Nanobody changes at the surface of XisI

The target is XisI, a bacterial protein. The nanobody's site on it is made mostly of loops, with parts of helices and strands, and has an acidic stretch alongside aromatic and other hydrophobic side chains.

Target sequence: MDKLNQYQTIIQDLLLEHAKTKPAYGDIEVDVSFDAERHHYQIWHTGWLQKRWVHHCPMHFTIRNNKIWLLANSTEYDLAQELVEQGVPKQDIVLGFHPSYMRELSDYAVG

Starting nanobody: QVQLQESGGGLVQPGGSLRLSCIASGRTGGIIDMGWFRQVPGKERTFVSGIMFNGNRTYYVNSVKGRFTISRDRAKNTVYLQMNSLKPEDTAVYYCAADSDGGYFEYWGQGTQVTVSS

Predicted structure:
Amino acid sequence: MDKLNQYQTIIQDLLLEHAKTKPAYGDIEVDVSFDAERHHYQIWHTGWLQKRWVHHCPMHFTIRNNKIWLLANSTEYDLAQELVEQGVPKQDIVLGFHPSYMRELSDYAVG
Amino acid sequence: QVQLQESGGGLVQPGGSLRLSCIASGRTGGIIDMGWFRQVPGKERTFVSGIMFNGNRTYYVNSVKGRFTISRDRAKNTVYLQMNSLKPEDTAVYYCAADSDGGYFEYWGQGTQVTVSS
Repeated sequence: MDKLNQYQTIIQDLLLEHAKTKPAYGDIEVDVSFDAERHHYQIWHTGWLQKRWVHHCPMHFTIRNNKIWLLANSTEYDLAQELVEQGVPKQDIVLGFHPSYMRELSDYAVG
Repeated sequence: QVQLQESGGGLVQPGGSLRLSCIASGRTGGIIDMGWFRQVPGKERTFVSGIMFNGNRTYYVNSVKGRFTISRDRAKNTVYLQMNSLKPEDTAVYYCAADSDGGYFEYWGQGTQVTVSS
């Protein structure tokens, strides 16, 4: 449980820091959504950009079997490397948005 | 809403080189990675190489490692595949593909033929 709590804290702190940056254009709200019971940690962008309704989750982590799964990253930030910089071993990080043939080609965990 | 245009294919002798280009246009801001696939007639498309936009991390299947290099020119919205030491088994139609929010490689180019023969 120390590892689970440690990873939860790392993810929450990382997402809170990223949430301080708002999109440059539009009337966009940036919100974090943390479900500590089911271990889903997300940033959401909602709002109007001119005539288009924006409803988008640019960053999404879950914790599964004591590994951090990166489920969404539609940003230019290397979120997996940011976890490594916070002390998470690469074998505990899964690029969940990649199919298995790509995960097998990386130095992160397959699952 | 994303259009991909490949170029750079052609006929080359074994041991030769080609450089494929893929220009992305349209609503490119949601693209999270781009890659190259290839297809031999009668077979399914297979992954060749990819580049993630976050961190510029690159991926290669084992059969092309050390021979092919994928790179990105962000200013031109272009991804390149430098293919060196080409073999007859590299003969295929090469497709550029892009992955955006919520989808695995959902955008595809029309393909460019690469033929390696003596």

Nothing here is measured in a lab: every structure and every outcome is a computed prediction. Residues are numbered sequentially along each chain, not by an antibody scheme.

What does leucine in place of Arg57 do? In the starting nanobody, this CDR2 arginine lies against the target's Tyr108 and hydrogen-bonds to it, but is also near the like charge of the target's Lys90. Predicted affinity decreases, and the model cannot place the mutant reliably. Losing arginine's reach and polar tip probably outweighs any relief from repulsion.

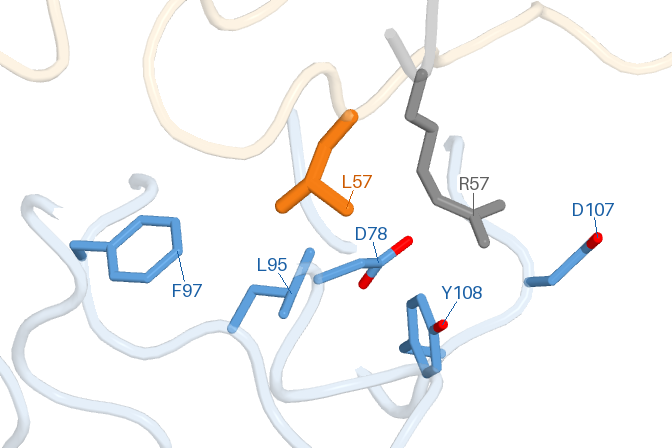
Leucine (orange) in place of Arg57 (gray), with target residues in blue, including Asp78, Leu95 and Tyr108. In every panel, a dashed line is a polar contact in that particular model; a bond that most other predictions lack is treated as absent in the text.

How about aspartate in place of Asn54, together with threonine in place of Tyr104? Asn54 in CDR2 rests on the target's Asn73, Glu76 and Tyr77, while Tyr104 in CDR3 grazes its Phe97. This mutant is predicted to bind more weakly, and its position is uncertain. Aspartate may be repelled by the acidic stretch, but the two changes cannot be judged separately.

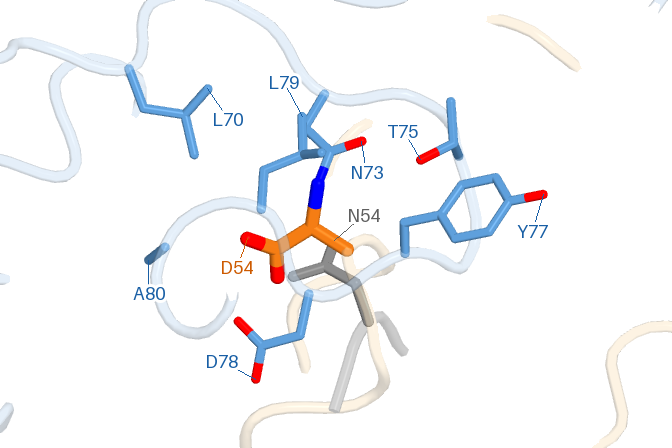
Aspartate in place of Asn54, near the target's Asn73, Thr75, Tyr77 and Asp78.

What follows from threonine in place of Met52, a CDR2 residue lying against the target's Leu95, Phe97 and His98? The modelled interaction gets weaker. No dependable structure emerges, but threonine may be too short to reach that patch.

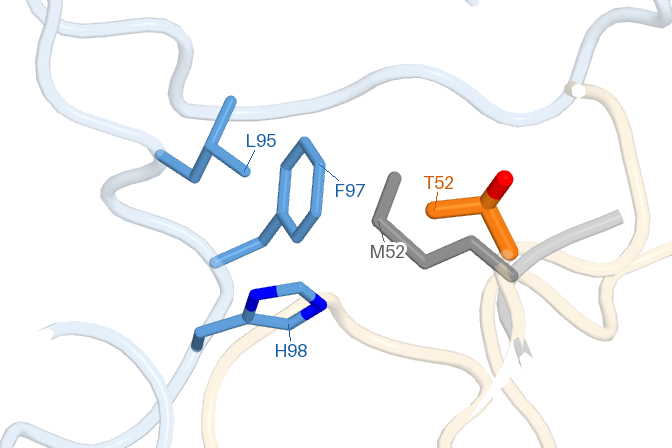
Threonine in place of Met52, with the target's Leu95, Phe97 and His98.

Does valine in place of Asn54 matter, given the asparagine's contacts with the target's Asn73, Glu76 and Tyr77? Predicted affinity is about the same, so the starting design stays. Valine touches the target's Glu76 and Asp78, while the binder's Arg72 loses its salt bridge to Glu76. The gains and losses may cancel.

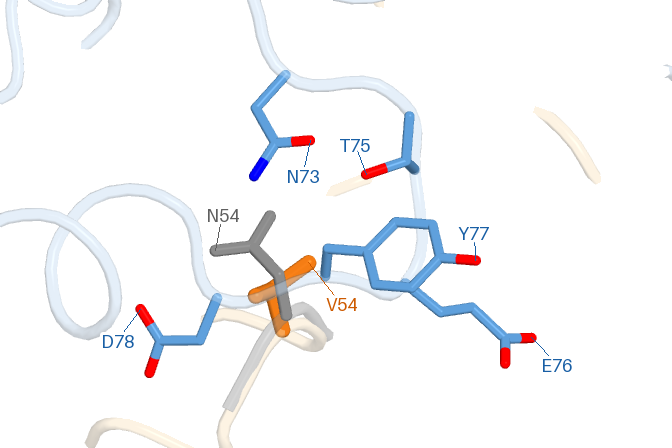
Valine in place of Asn54, with the target's Asn73, Glu76, Tyr77 and Asp78.

What about glutamate in place of Met52, where methionine meets the target's Leu95, Phe97 and His98? Predicted affinity increases, and this becomes the best design so far. Glutamate rests against His98 and hydrogen-bonds to it. The binder's Tyr59 also gains a hydrogen bond to His98, and its Asp33 and Arg57 now touch the target's Met102 and Leu95, respectively, though some other contacts lapse. Glutamate likely keeps much of methionine's reach while offering the histidine a polar partner.

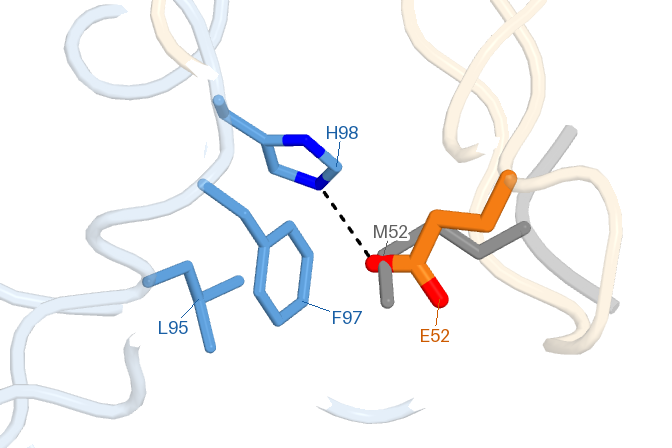
Glutamate in place of Met52, with the target's Leu95, Phe97 and His98.

How does this design respond to isoleucine in place of Arg57? The arginine now forms a salt bridge with the target's Asp78, touches its Leu95 and hydrogen-bonds to its Tyr108. The mutant falls far behind in the prediction and has no trustworthy placement. Isoleucine cannot pair with an acid, which probably contributes.

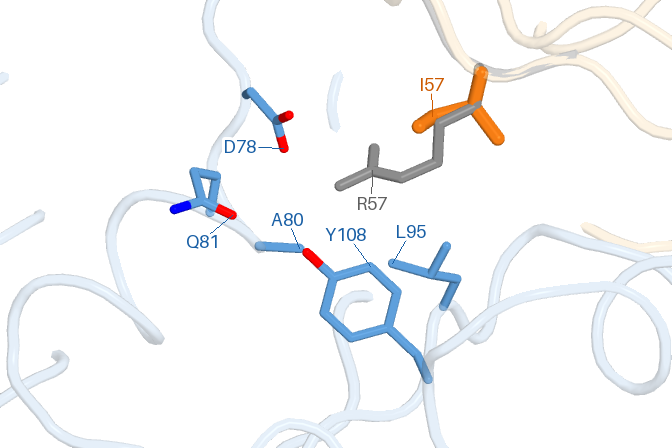
Isoleucine in place of Arg57, overlaid on the earlier design's pose, with the target's Asp78, Leu95 and Tyr108.

What happens with glutamate in place of Gly102, a CDR3 residue that just brushes the target's Phe97? Predicted affinity decreases sharply. The model settles on no clear arrangement; the loop may need glycine's small size or flexibility here.

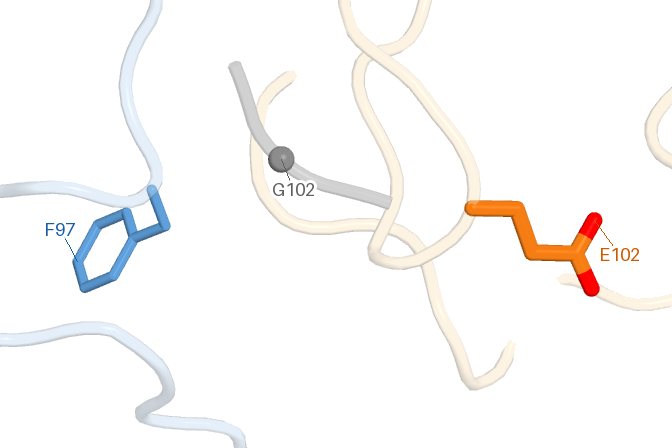
Glutamate in place of Gly102, overlaid on the earlier design's pose, beside the target's Phe97.

And threonine in place of Gly55, a CDR2 residue with no lasting target contact? This mutant is predicted to bind more tightly, and the change is carried forward. Threonine meets the target's Asp78, and the neighbouring binder residue Asn54 gains hydrogen bonds to the target's backbone at Asn73 and Thr75. Some contacts go, including the hydrogen bond from Arg57 to the target's Tyr108. The branched side chain may steady the loop in a useful shape.

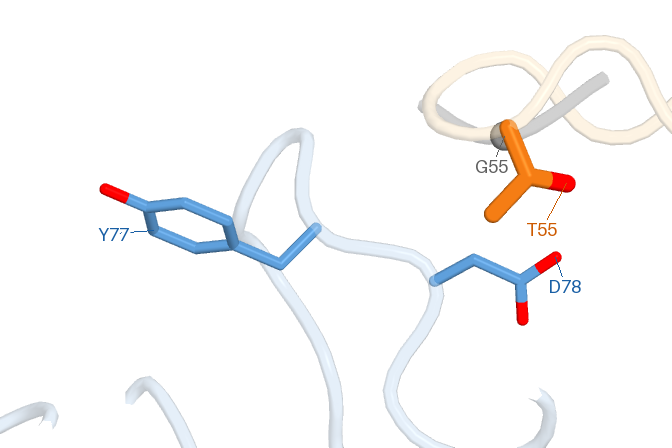
Threonine in place of Gly55, with the target's Tyr77 and Asp78.

What is the effect of aspartate in place of Glu52, which touches and hydrogen-bonds to the target's His98? The modelled interaction gets much weaker, leaving the contacts uncertain. The charge is unchanged, so length is the likely issue, as it may be for threonine at this position.

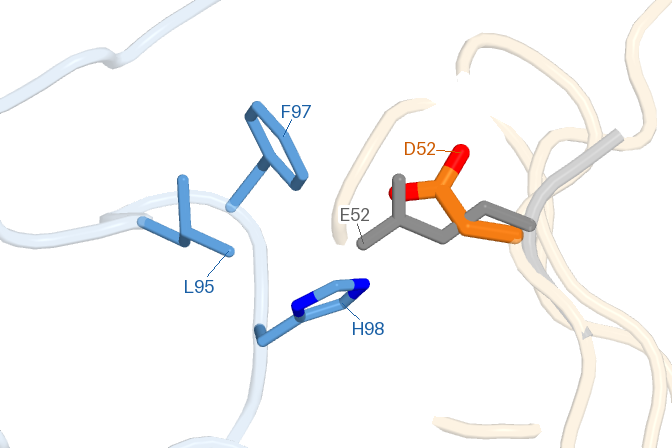
Aspartate in place of Glu52, overlaid on the earlier design's pose, with the target's Leu95, Phe97 and His98.

Does arginine in place of Ser100 make a difference, at a CDR3 position with no regular target contact? The prediction hardly moves, and serine stays. Arginine finds no partner either, which probably explains why.

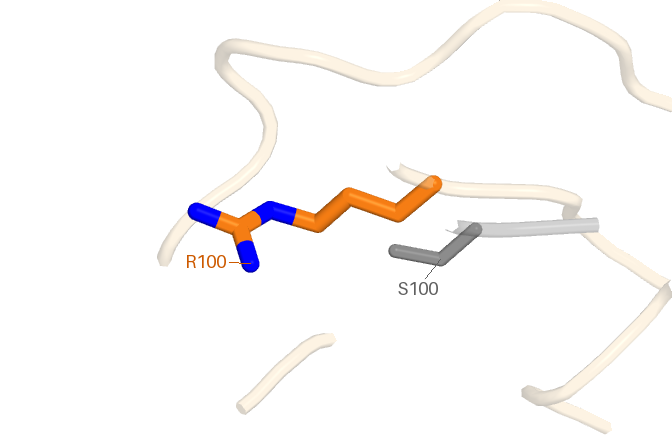
Arginine in place of Ser100, with no target residue close enough to draw.

How does asparagine in place of Thr55 fare, where threonine leans on the target's Asp78? By the model, the mutant is far less likely to bind, and it cannot be positioned with confidence. Asparagine, like glycine, lacks threonine's branch next to the backbone, which may be what shapes the loop.

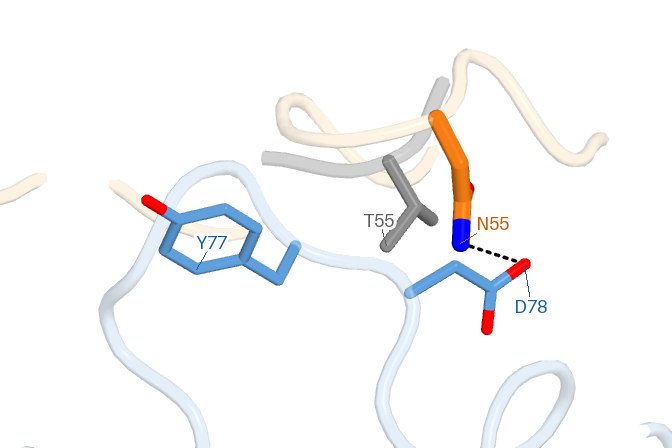
Asparagine in place of Thr55, with the target's Tyr77 and Asp78.

What comes of phenylalanine in place of Gly29 in CDR1, plus glutamine in place of Asp101 in CDR3? Neither old residue consistently touches the target in the best design so far. Predicted affinity is essentially unchanged, and the pair is not kept. Neither new residue engages the target, and the binder's Glu52 loses its hydrogen bond to the target's His98 without evident net cost.

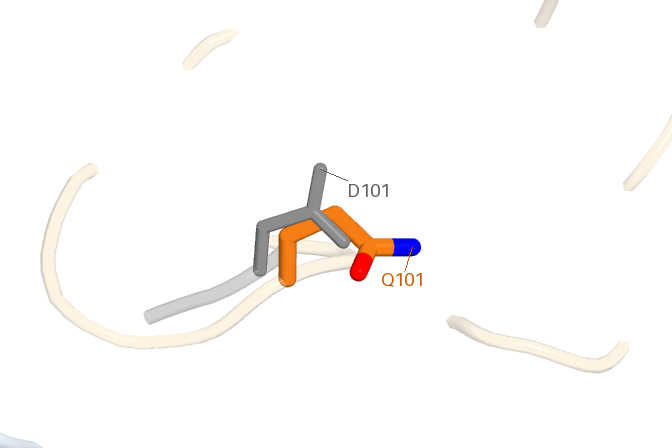
Glutamine in place of Asp101, with no target residue close enough to draw.

What comes of phenylalanine in place of Gly29, plus aspartate in place of Tyr104? Again, neither old residue holds a contact with the target. Predicted affinity increases greatly, and both changes join the best design so far. Asp104 rests against the target's Tyr101 and hydrogen-bonds to it, while Phe29 finds no partner. The binder's Asn54 and Arg74 gain contact with the target's Thr75 and Glu76, respectively, and Glu52 again loses its hydrogen bond. A carboxylate suits a tyrosine hydroxyl, which could explain the gain, but neither change is tested alone.

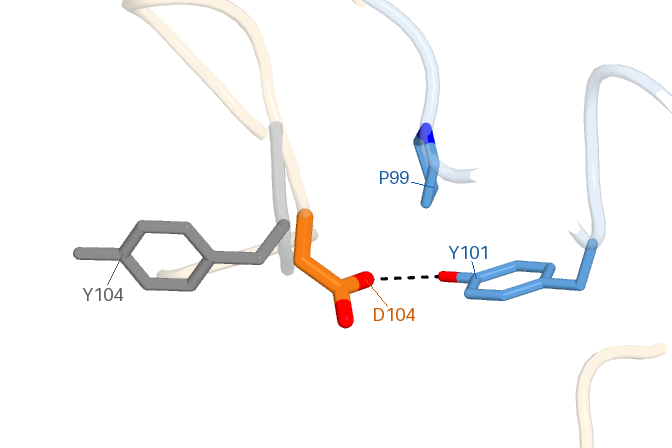
Aspartate in place of Tyr104, with the target's Pro99 and Tyr101.

What about asparagine in place of Ile32, a CDR1 residue that by now has no stable target contact? The mutant comes out level in the prediction and is set aside. Asparagine skims the target's Asn73, Phe97 and His98, while the binder's Asn54 loses its hydrogen bonds to the target's backbone. Position 32 seems peripheral.

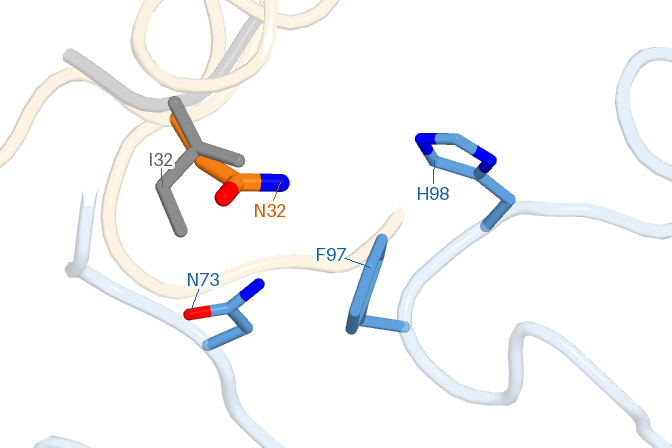
Asparagine in place of Ile32, with the target's Asn73, Phe97 and His98.

How does isoleucine in place of Arg57 play out in the current design, where arginine pairs with the target's Asp78 and touches its Leu95? The mutant is predicted to bind far more weakly, with no reliable structure. The contacts gained elsewhere apparently cannot stand in for the arginine.

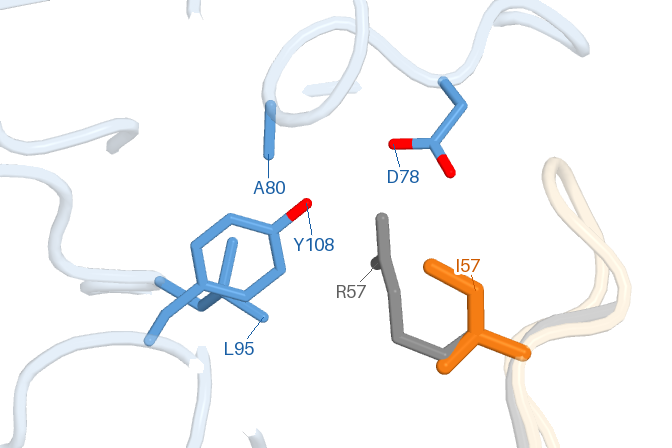
Isoleucine in place of Arg57, overlaid on the earlier design's pose, with the target's Asp78, Ala80, Leu95 and Tyr108.

What does alanine in place of Gly103 do? The backbone of this CDR3 glycine hydrogen-bonds to the backbone of the target's Phe97. The modelled interaction gets weaker. Alanine makes only glancing contact with the target's Phe97 and Pro99, and the hydrogen bond is gone. Its methyl group probably hinders the close approach of the two backbones.

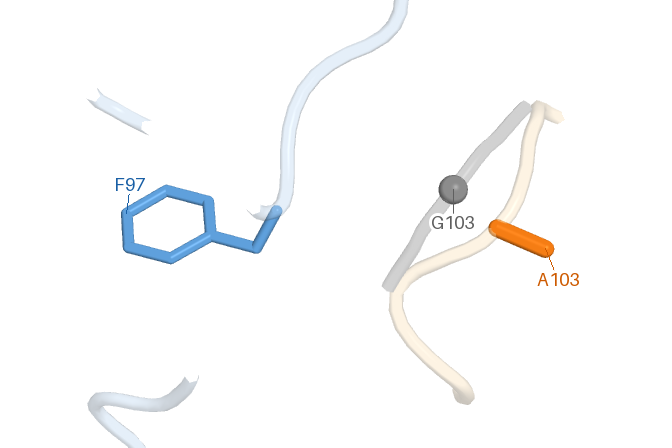
Alanine in place of Gly103, beside the target's Phe97.

And leucine in place of Asp99, a CDR3 residue without a persistent target contact? Predicted affinity holds about steady, so aspartate remains. Leucine only grazes the target's Phe97 and Pro99. At the target's His98, the binder's Asp33 gains packing while its Tyr59 loses a hydrogen bond, perhaps an even trade.

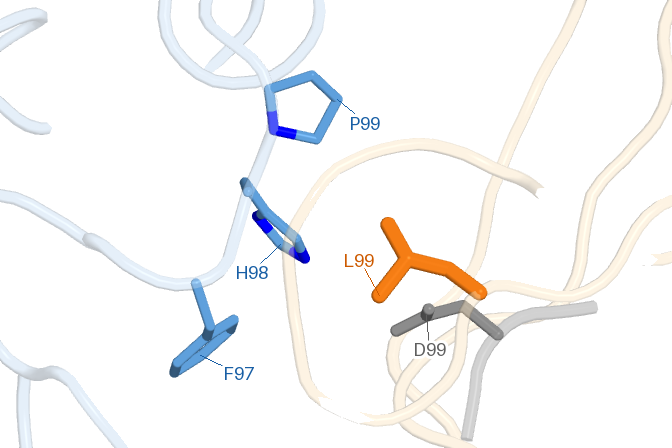
Leucine in place of Asp99, with the target's Phe97, His98 and Pro99.

What if asparagine in place of Ile32 is combined with isoleucine in place of Arg57? Ile32 has no firm contact, whereas Arg57 meets the target's Asp78 and Leu95. The mutant comes out far behind in the prediction, its placement unresolved. The single mutants point to the loss of arginine as the cause.

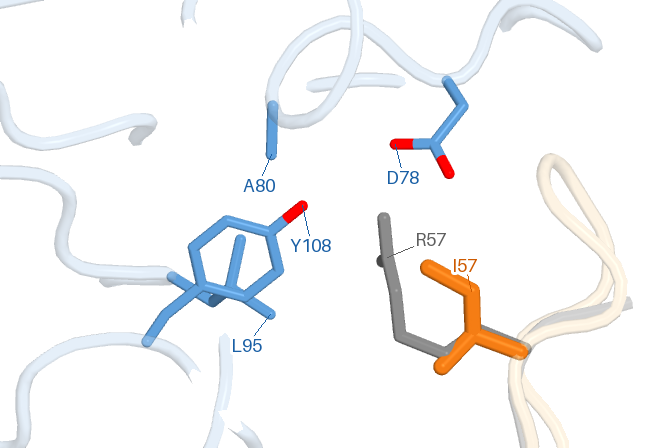
Isoleucine in place of Arg57 in the double mutant, overlaid on the earlier design's pose, with the target's Asp78, Leu95 and Tyr108.

Does glycine in place of Asn56 matter, at a CDR2 position with no sustained target contact? The modelled interaction is about as strong as before, and the change is not kept. Glycine makes no lasting contact either. The binder's Asn54 shifts its hydrogen bonding from the target's backbone at Asn73 and Thr75 to Ser74, suggesting some play in this part of the interface.

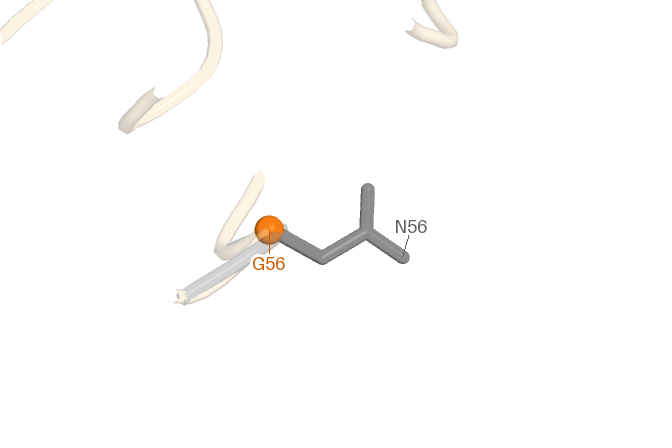
Glycine in place of Asn56, with no target residue close enough to draw.

Which design is best overall? It has phenylalanine in place of Gly29, glutamate in place of Met52, threonine in place of Gly55 and aspartate in place of Tyr104. It is predicted to bind far more tightly than the starting nanobody, and its interface is modelled with confidence.

Final sequence: QVQLQESGGGLVQPGGSLRLSCIASGRTFGIIDMGWFRQVPGKERTFVSGIEFNTNRTYYVNSVKGRFTISRDRAKNTVYLQMNSLKPEDTAVYYCAADSDGGDFEYWGQGTQVTVSS

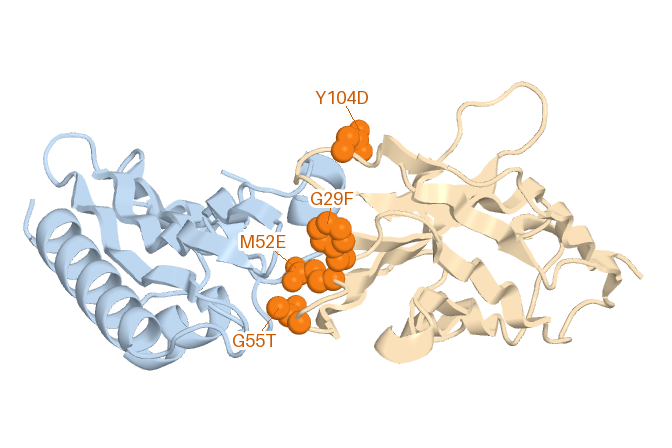
The whole final complex, with the target in pale blue, the binder in pale orange and the changed side chains as orange spheres.

So what does XisI want from a binder? In CDR2, the predictions favor arginine at 57, pairing with the target's Asp78, and a side chain at 52 long enough to reach the target's His98, with glutamate the best of those tried. They favor threonine at 55, beside an Asn54 that bonds to the target's backbone. In CDR3 they favor glycine at 102 and 103, close to the target's Phe97, and aspartate at 104 facing its Tyr101, though that change is seen only together with the binder's Phe29.

Several binder residues that are never changed also carry the modelled interface. The aromatic Phe37, Phe47, Tyr59 and Phe105 cover the target's helical patch of Tyr101, Met102 and Leu105. Asp33 and Tyr59 hydrogen-bond to the target's His98, and Arg74 pairs with its Glu76. On the binder, the predictions argue against leucine or isoleucine at 57, short side chains at 52, asparagine at 55, glutamate at 102 and even the small addition of alanine at 103.